# Side-chain variation in a minibinder against a WHG domain-containing protein

A phenylalanine flanked by other aromatic side chains marks the binding site on the target, a WHG domain-containing protein. Leucines and methionines extend this mostly helical surface, and charged residues border it.

Target sequence: MGTGERLLRGDHLRASMDSGRWPRYMASGMGYITFAKTEPHLFSMLFMCDQSRDQRKRMELQLQPIIELIVRQLGMSADTATAFHMHMWIHVHGIASMIVTHYLDWDEQHIVDALSVEFHALSASIANQQGSGGVQ

Starting binder, 86 residues: MKLKELLKKYGNQKDFDGYQFSDSMKRVFKILAENIDDKEDDFIELLIDRLKNVLEKEYKKNPKAKVLKELIDGIDEYLEEVKAAA

Co-folded model of the target and the binder:
Amino acid sequence: MGTGERLLRGDHLRASMDSGRWPRYMASGMGYITFAKTEPHLFSMLFMCDQSRDQRKRMELQLQPIIELIVRQLGMSADTATAFHMHMWIHVHGIASMIVTHYLDWDEQHIVDALSVEFHALSASIANQQGSGGVQ
Amino acid sequence: MKLKELLKKYGNQKDFDGYQFSDSMKRVFKILAENIDDKEDDFIELLIDRLKNVLEKEYKKNPKAKVLKELIDGIDEYLEEVKAAA
């Protein structure tokens, strides 16, 4: 059986979501990094080419459903949810890129732990900034 | 033709009327064809969007390559179907 085909069926992603600890948002990050790990040449071709102008336009079109999801599930304003997503995506893309260039050689559990730490740290940081006491 | 059928077709043949996809592109087509029915995986949608970007850049270089336009149109139809189902 082909390694890339099995990995992209989402077996790892489904297991994460079935555990009840991973929101749907985090599963997409795991898929991205897993693809980079199992298909580094394809990842480089698809995601590491210069796409600055086209990428910004496509990011804007794709961000609204993600931003709305974050607003609903985490209780953030739309501006805060946008910043949260960009922090997470930079982190996810950074891990993927460093794996492809052999700077990191993390196994799946290490990747899961790192994303969990980043997700919860950012969520907690934003909750503190939003404060219950008023305008701050 | 549905995007899955297009991906299978272009992932499994060498030549299409004077245009030839690289082995890397054919591998992307095969991976997507095997995973496109799992709509619970948001990464597959991201991968399809990135494939479209690569195909559009190729189409600008090769505007007579009908196979590129066919794939791009198939991706657009797929993305519209995904939006309608959400």

All structures and binding outcomes described here were predicted, with no experimental measurement behind them. Each round made one or two swaps in the parent sequence, meaning the best binder up to that point.

## The polar rim and the binder's connecting loop

Round 1 swapped isoleucine 44 to leucine and lysine 57 to isoleucine in binder helix 3. Ile44 had no stable target contact, while Lys57 hydrogen-bonded to the backbone of target Asp50. Predicted affinity was essentially unchanged, and the parent was kept. Leu44 found no partner and Ile57 only grazed Asp50, suggesting that the hydrogen bond was dispensable.

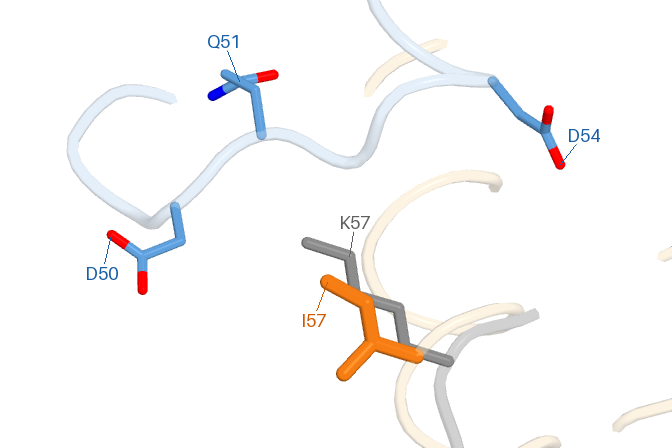
Lysine 57 to isoleucine, with the old side chain in gray, the new one in orange and target Asp50, Gln51 and Asp54 in blue. In every panel, a dashed line is a polar contact in that particular model; the text goes by what most predictions agree on, which may be fewer bonds.

Round 2 swapped arginine 27 to tryptophan in helix 2 and glutamate 40 to lysine in the following loop. Arg27 formed a salt bridge with target Glu39 and lay against target Leu42; Glu40 had no regular partner. Binding was expected to fall far below that of the parent sequence. The variant could not be placed reliably, so its contacts were unknown. Losing the salt bridge or bringing lysine toward an arginine-rich surface could each have contributed.

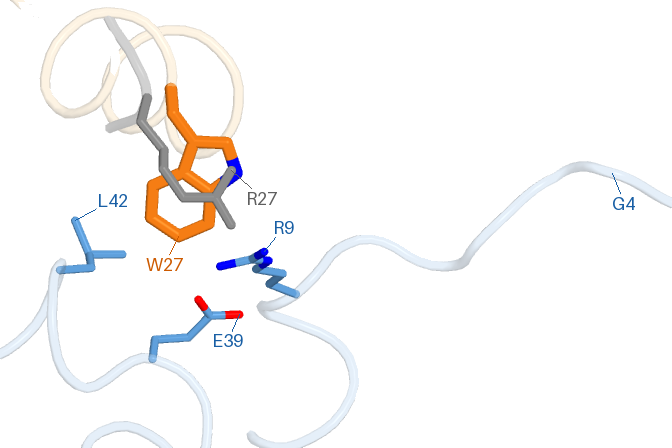
Arginine 27 to tryptophan, with target Arg9, Glu39 and Leu42.

Round 3 swapped aspartate 41 to asparagine, at a loop position that brushed target Leu13. Judged against the parent, the modelled hold was firmer, and the swap was carried forward. Asn41 lightly touched target Ala27 and Ser28, while binder Asp42 stopped packing against target Arg24. These contacts did not explain the gain, although removing a charge from an acidic stretch may have helped.

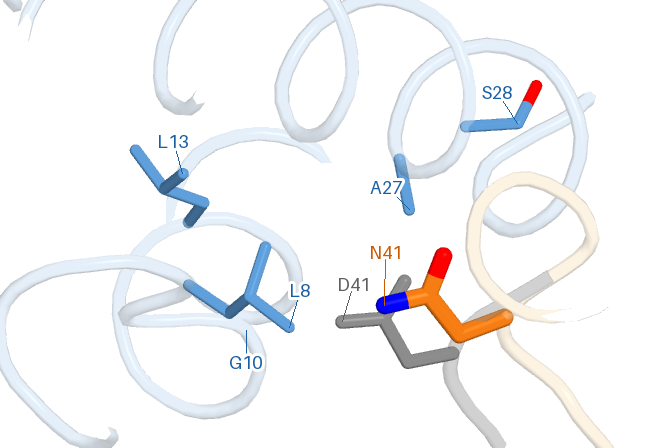
Aspartate 41 to asparagine, with target Leu13, Ala27 and Ser28.

Round 4 swapped glutamate 45 to asparagine and aspartate 49 to valine in helix 3. Glu45 made no lasting contact, whereas Asp49 paired with target Arg58 and rested on target Gln62. The pair improved predicted affinity and entered the parent sequence. Asn45 remained free, and Val49 kept the Gln62 contact without the salt bridge. Valine may have suited the aliphatic portions of nearby target side chains, or reduced negative charge may have helped; neither swap was tested alone.

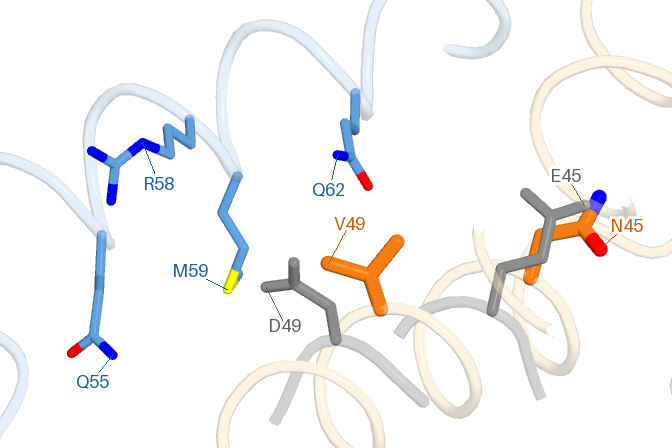
Aspartate 49 to valine and glutamate 45 to asparagine, with target Arg58, Met59 and Gln62.

Round 5 swapped glutamate 40 to isoleucine and asparagine 41 to phenylalanine. In the parent, the Glu40 backbone hydrogen-bonded to target Arg24, and Asn41 skimmed target Met17. Binding was expected to decrease, so neither swap was kept. Ile40 met target Arg14, Phe41 lay against target Gly10, Leu13 and Ala27, and the binder shifted. Its Phe43 and Ile44 lost target Met17, suggesting that new loop packing came at the expense of helix 3.

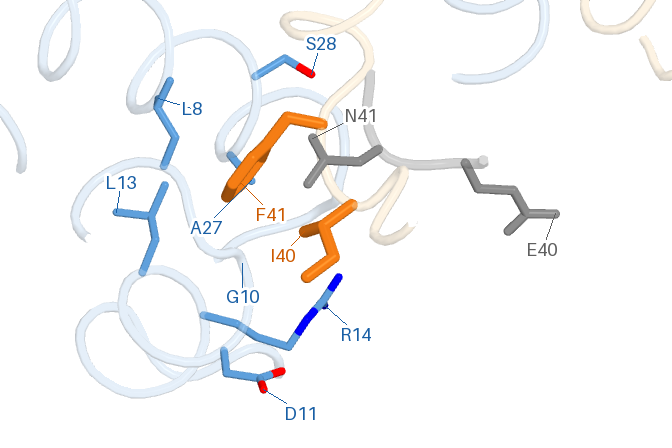
Asparagine 41 to phenylalanine and glutamate 40 to isoleucine, with target Gly10, Leu13, Arg14 and Ala27.

Round 6 swapped asparagine 41 to methionine and arginine 50 to tryptophan. Asn41 grazed target Met17, while Arg50 in helix 3 contacted target Leu46, Phe47 and Met59 and hydrogen-bonded to the backbone of that leucine. The computed hold was far looser than the parent's. Met41 reached target Leu8 and Leu13, Trp50 lay against target Leu46 and Arg58, and the binder again moved and lost its Met17 packing. Either a greasy loop residue or a rigid ring replacing arginine could have displaced it.

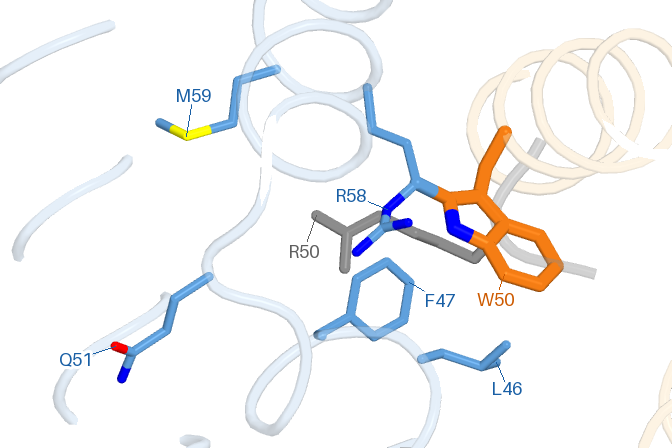
Arginine 50 to tryptophan, with target Leu46, Phe47, Arg58 and Met59.

Round 7 swapped asparagine 41 to serine, again at the loop's faint contact with target Met17. Predicted affinity stayed about the same, and asparagine was retained. Ser41 had no persistent partner, consistent with a position that favored a small, neutral side chain over any particular contact.

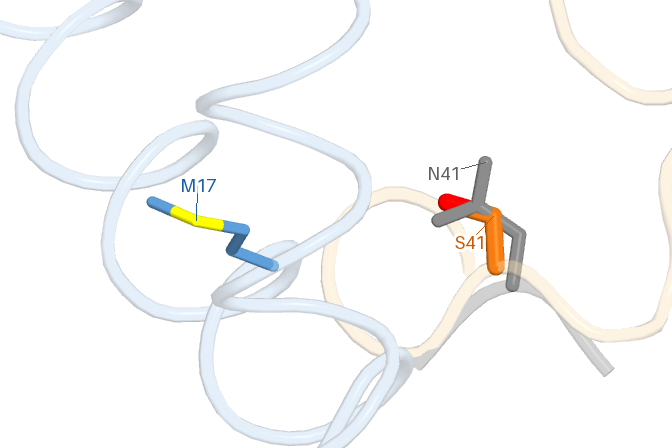
Asparagine 41 to serine, with target Met17.

## The hydrophobic center and its flanks

Round 8 swapped leucine 47 to alanine in helix 3, where the leucine sat against target Phe35 and Phe47. Binding was expected to stay level with the parent, which was kept. Ala47 scarcely reached Phe47, while binder Asn53 gained a hydrogen bond to target Gln51. The leucine's bulk appeared unnecessary, or its loss was compensated.

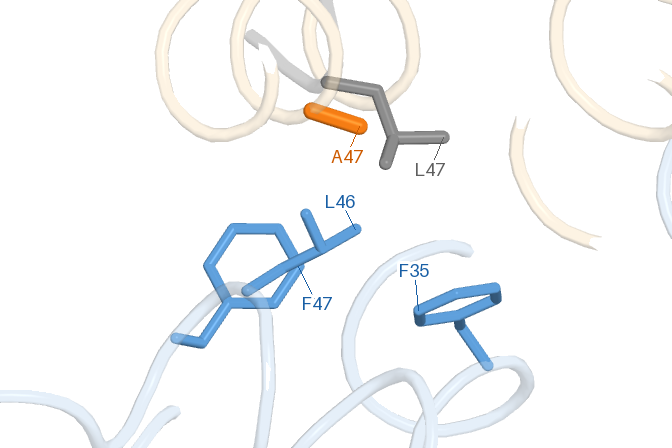
Leucine 47 to alanine, with target Phe35, Leu46 and Phe47.

Round 9 swapped valine 28 to leucine in helix 2 and lysine 52 to alanine in helix 3. Val28 contacted target Leu42 and Leu46, and Lys52 had no stable partner. The predicted hold was firmer, and this variant became the parent sequence. Leu28 engaged the same leucines, and Ala52 met target Arg58. Binder Glu40 gained a salt bridge to target Arg24, although binder Ser24 and Arg27 lost some packing. Fuller hydrophobic contact and removal of a positive charge near Arg58 were both plausible causes.

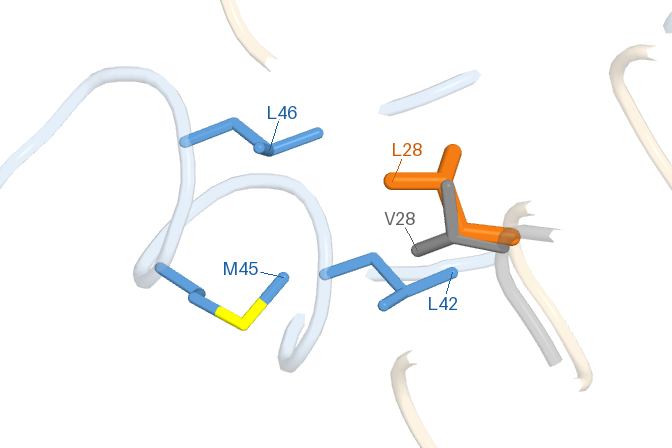
Valine 28 to leucine, with target Leu42, Met45 and Leu46.

Round 10 swapped leucine 46 to isoleucine in helix 3, facing target Tyr32, Phe47 and Gln62. The swap left predicted affinity about where it was and was not adopted. Ile46 exchanged Tyr32 for target Trp89 and kept the other partners, suggesting that this pocket accepted either isomer.

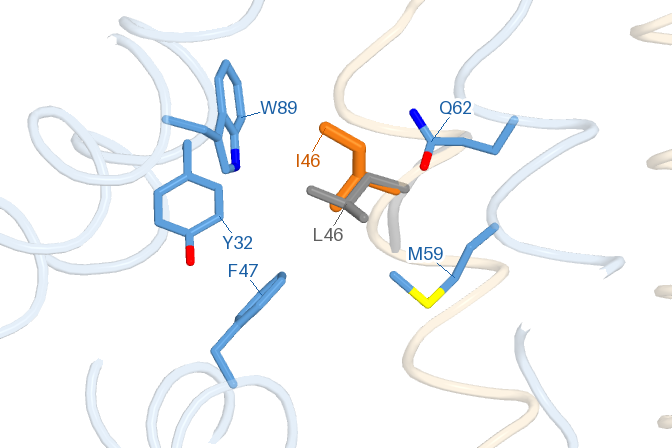
Leucine 46 to isoleucine, with target Tyr32, Phe47, Gln62 and Trp89.

Round 11 swapped leucine 47 to asparagine and glutamate 56 to aspartate. Leu47 touched target Phe35 and Phe47, while Glu56, further along helix 3, both packed and formed a salt bridge with target Arg58. Binding was expected to decrease relative to the parent. Asn47 retained only Phe47, and Asp56 only the salt bridge. Burying a polar amide against aromatic rings may have been costlier than shortening the side chain to alanine, though the swaps were not separated.

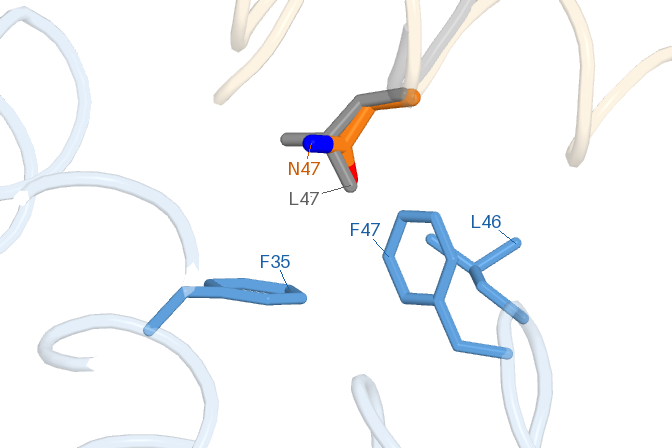
Leucine 47 to asparagine, with target Phe35, Leu46 and Phe47.

Round 12 swapped leucine 79 to phenylalanine in helix 4, where the leucine rested on target Arg58 and Leu61. The modelled hold was neither firmer nor looser, and the parent stood. Phe79 touched only Leu61, so the larger ring apparently added no useful packing.

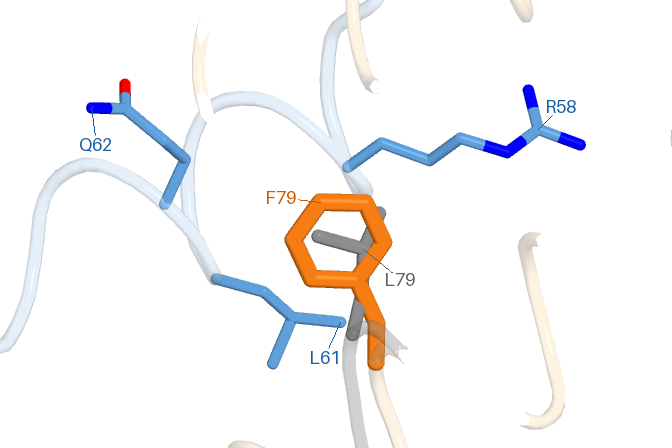
Leucine 79 to phenylalanine, with target Arg58, Leu61 and Gln62.

Round 13 swapped leucine 28 to phenylalanine and aspartate 42 to glutamine. Leu28 lay against target Leu42 and Leu46. Asp42, at the start of helix 3, paired with target Arg24, touched target Ile66 and made a backbone hydrogen bond to target Gln62. Predicted affinity weakened sharply. Phe28 added target Phe35, Gln42 kept only Ile66, and binder Phe43 lost target Met17 and Phe47. Crowding by the new ring, loss of the salt bridge, or both may have been responsible.

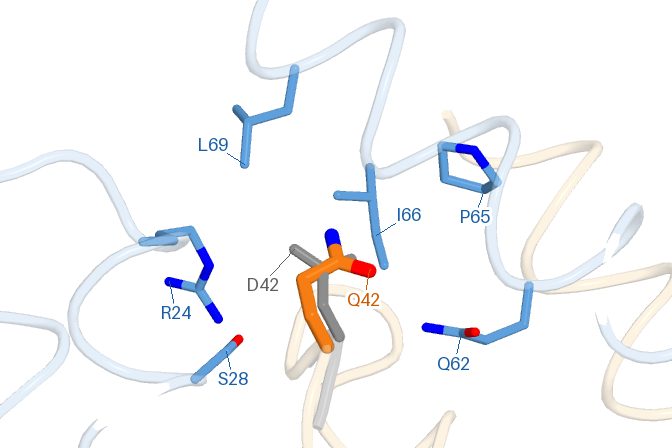
Aspartate 42 to glutamine, with target Arg24, Gln62 and Ile66.

## The contact faces of binder helices 2 and 3

Round 14 swapped glutamate 34 to threonine and glutamate 56 to glutamine. These glutamates formed salt bridges with target Arg14 and Arg58, respectively. Binding was expected to remain level, and the parent was retained. Thr34 made no lasting contact, while Gln56 hydrogen-bonded to Arg58. Both charge pairs therefore seemed replaceable.

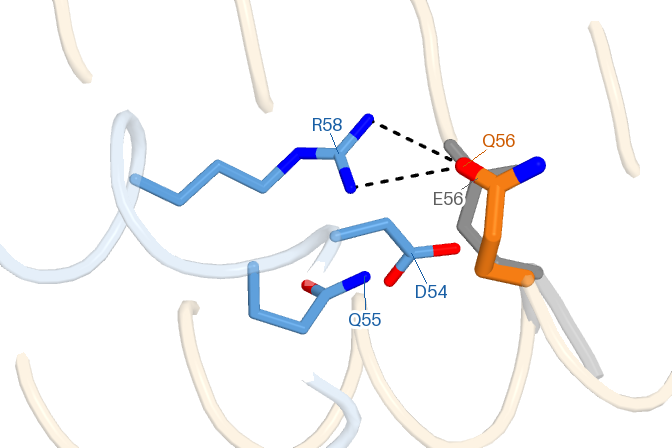
Glutamate 56 to glutamine, with target Asp54, Gln55 and Arg58.

Round 15 swapped isoleucine 31 to phenylalanine and glutamate 56 to aspartate. Ile31 in helix 2 rested on target Glu39, and Glu56 engaged target Arg58. The computed hold roughly matched the parent's, and neither swap was kept. Phe31 contacted target Leu13 and Met17, Asp56 preserved the salt bridge, and binder Leu28 and Phe43 lost some packing. Gains and losses may have cancelled. The tolerance of Asp56 here also pointed to Asn47 as the likelier liability in round 11.

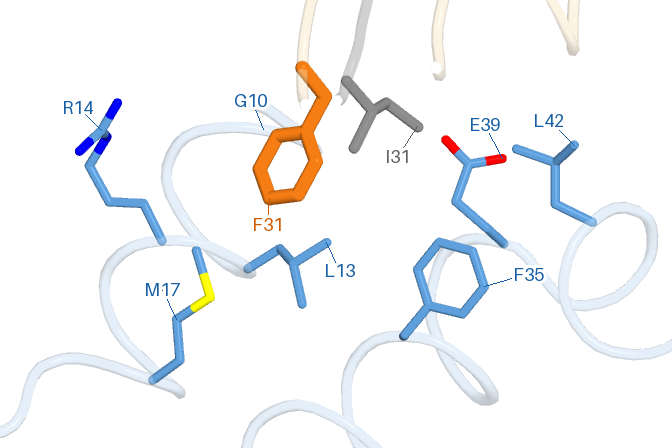
Isoleucine 31 to phenylalanine, with target Leu13, Met17 and Glu39.

Round 16 swapped leucine 28 to methionine, opposite target Leu42 and Leu46. This weakened predicted affinity. Met28 touched the same leucines, so its partners alone did not explain the result. A flexible, unbranched chain may have fitted less snugly or cost more to immobilize.

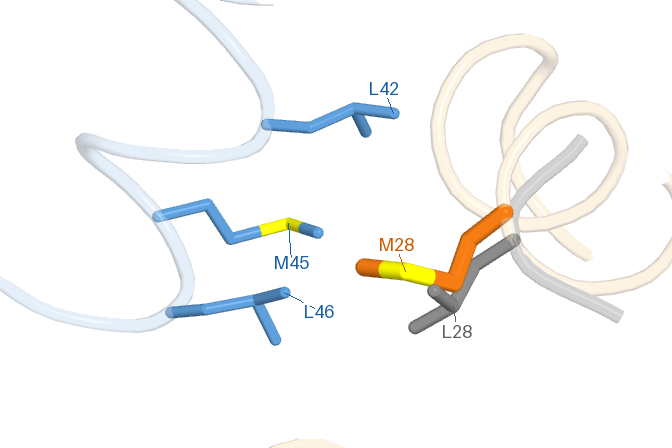
Leucine 28 to methionine, with target Leu42, Met45 and Leu46.

Round 17 swapped glutamate 40 to asparagine in the loop between the helices. Glu40 engaged target Arg24 through packing, a salt bridge and a backbone hydrogen bond. Binding was expected to stay level, leaving the parent in place. Asn40 preserved all but the salt bridge, implying that the charge contributed little.

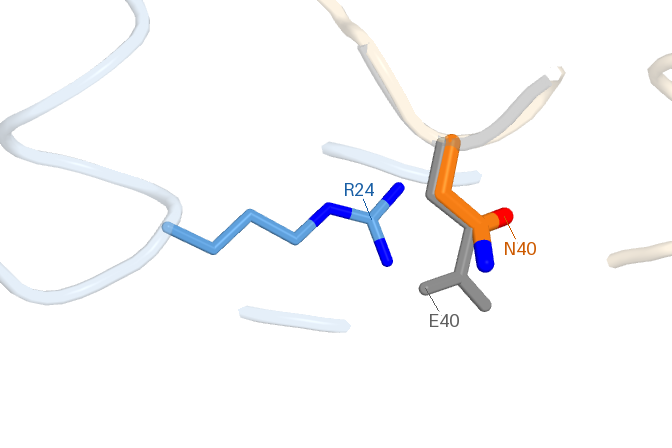
Glutamate 40 to asparagine, with target Arg24.

Round 18 swapped phenylalanine 43 to serine in helix 3. The ring sat among target Met17, Gly31, Tyr32, Phe35 and Phe47. Judged against the parent, the predicted hold was looser. Ser43 reached only Gly31, probably leaving the aromatic pocket largely unfilled.

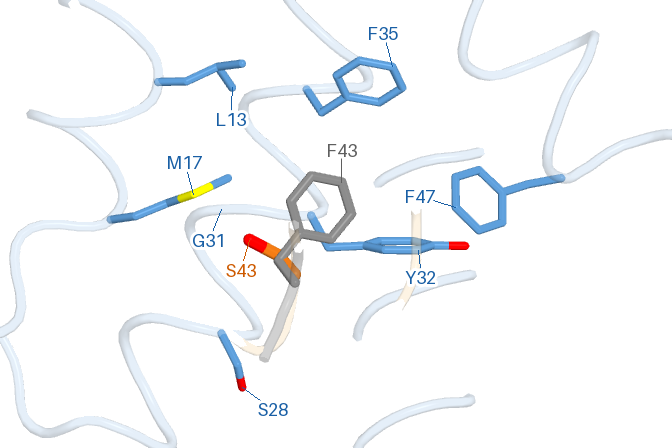
Phenylalanine 43 to serine, with target Met17, Gly31, Tyr32, Phe35 and Phe47.

Round 19 swapped leucine 28 to aspartate and glutamate 80 to tryptophan. Leu28 contacted target Leu42 and Leu46, while Glu80 in helix 4 paired with target Lys57 and touched target Leu61. Predicted affinity dropped steeply. Asp28 hydrogen-bonded to target His41 and lay against target Leu42 and Met45, and Trp80 found no partner. The binder shifted, and its Glu40 lost packing and a hydrogen bond with target Arg24. A charge on the leucine patch was a likely cause, although the helix 4 swap may have contributed.

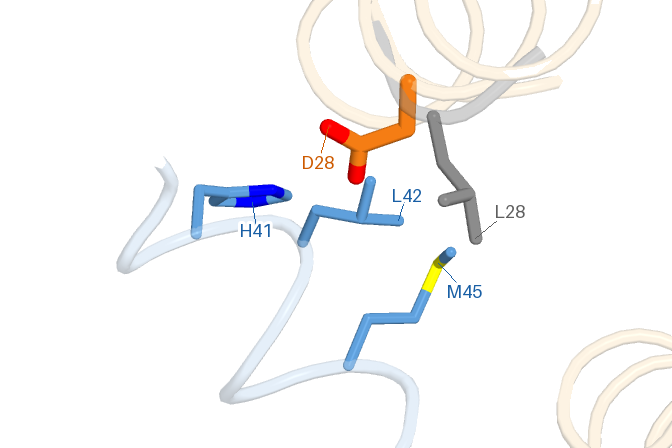
Leucine 28 to aspartate, with the old binder superposed on the new pose beside target His41, Leu42 and Met45.

## The assembled interface

The best design was the round 9 variant, which carried Leu28, Asn41, Asn45, Val49 and Ala52. Its predicted binding was far better than that of the starting design, and its interface was modelled with confidence.

Final binder: MKLKELLKKYGNQKDFDGYQFSDSMKRLFKILAENIDDKENDFINLLIVRLANVLEKEYKKNPKAKVLKELIDGIDEYLEEVKAAA

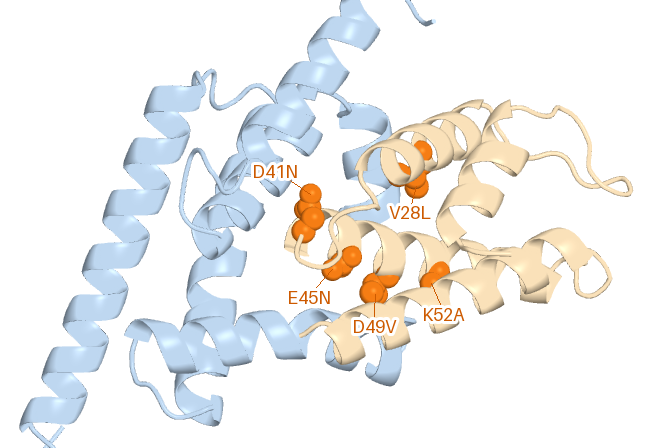
The final complex, with the target in pale blue, the binder in pale orange and side chains that differ from the start as orange spheres.

The predictions favored two hydrophobic anchors on the binder: phenylalanine at position 43 in the target's aromatic pocket, and leucine at 28 against target Leu42 and Leu46. Nearby, binder position 46 accepted leucine or isoleucine, and 47 accepted leucine or alanine. A small, neutral residue suited position 41. Val49 and Ala52 lay against target Arg58, though each arrived in a paired swap.

The favored binder also kept Arg27 opposite target Glu39, Asp42 opposite target Arg24 and Arg50 across target Phe47. Each was replaced only alongside another swap, always with a large predicted loss, whereas the charges at binder positions 34, 40 and 56 appeared optional. The predictions argued against serine at 43 and methionine at 28. With the lesser certainty of paired swaps, they also disfavored an aromatic or acidic residue at 28, a polar amide at 47 and large hydrophobic side chains at 41.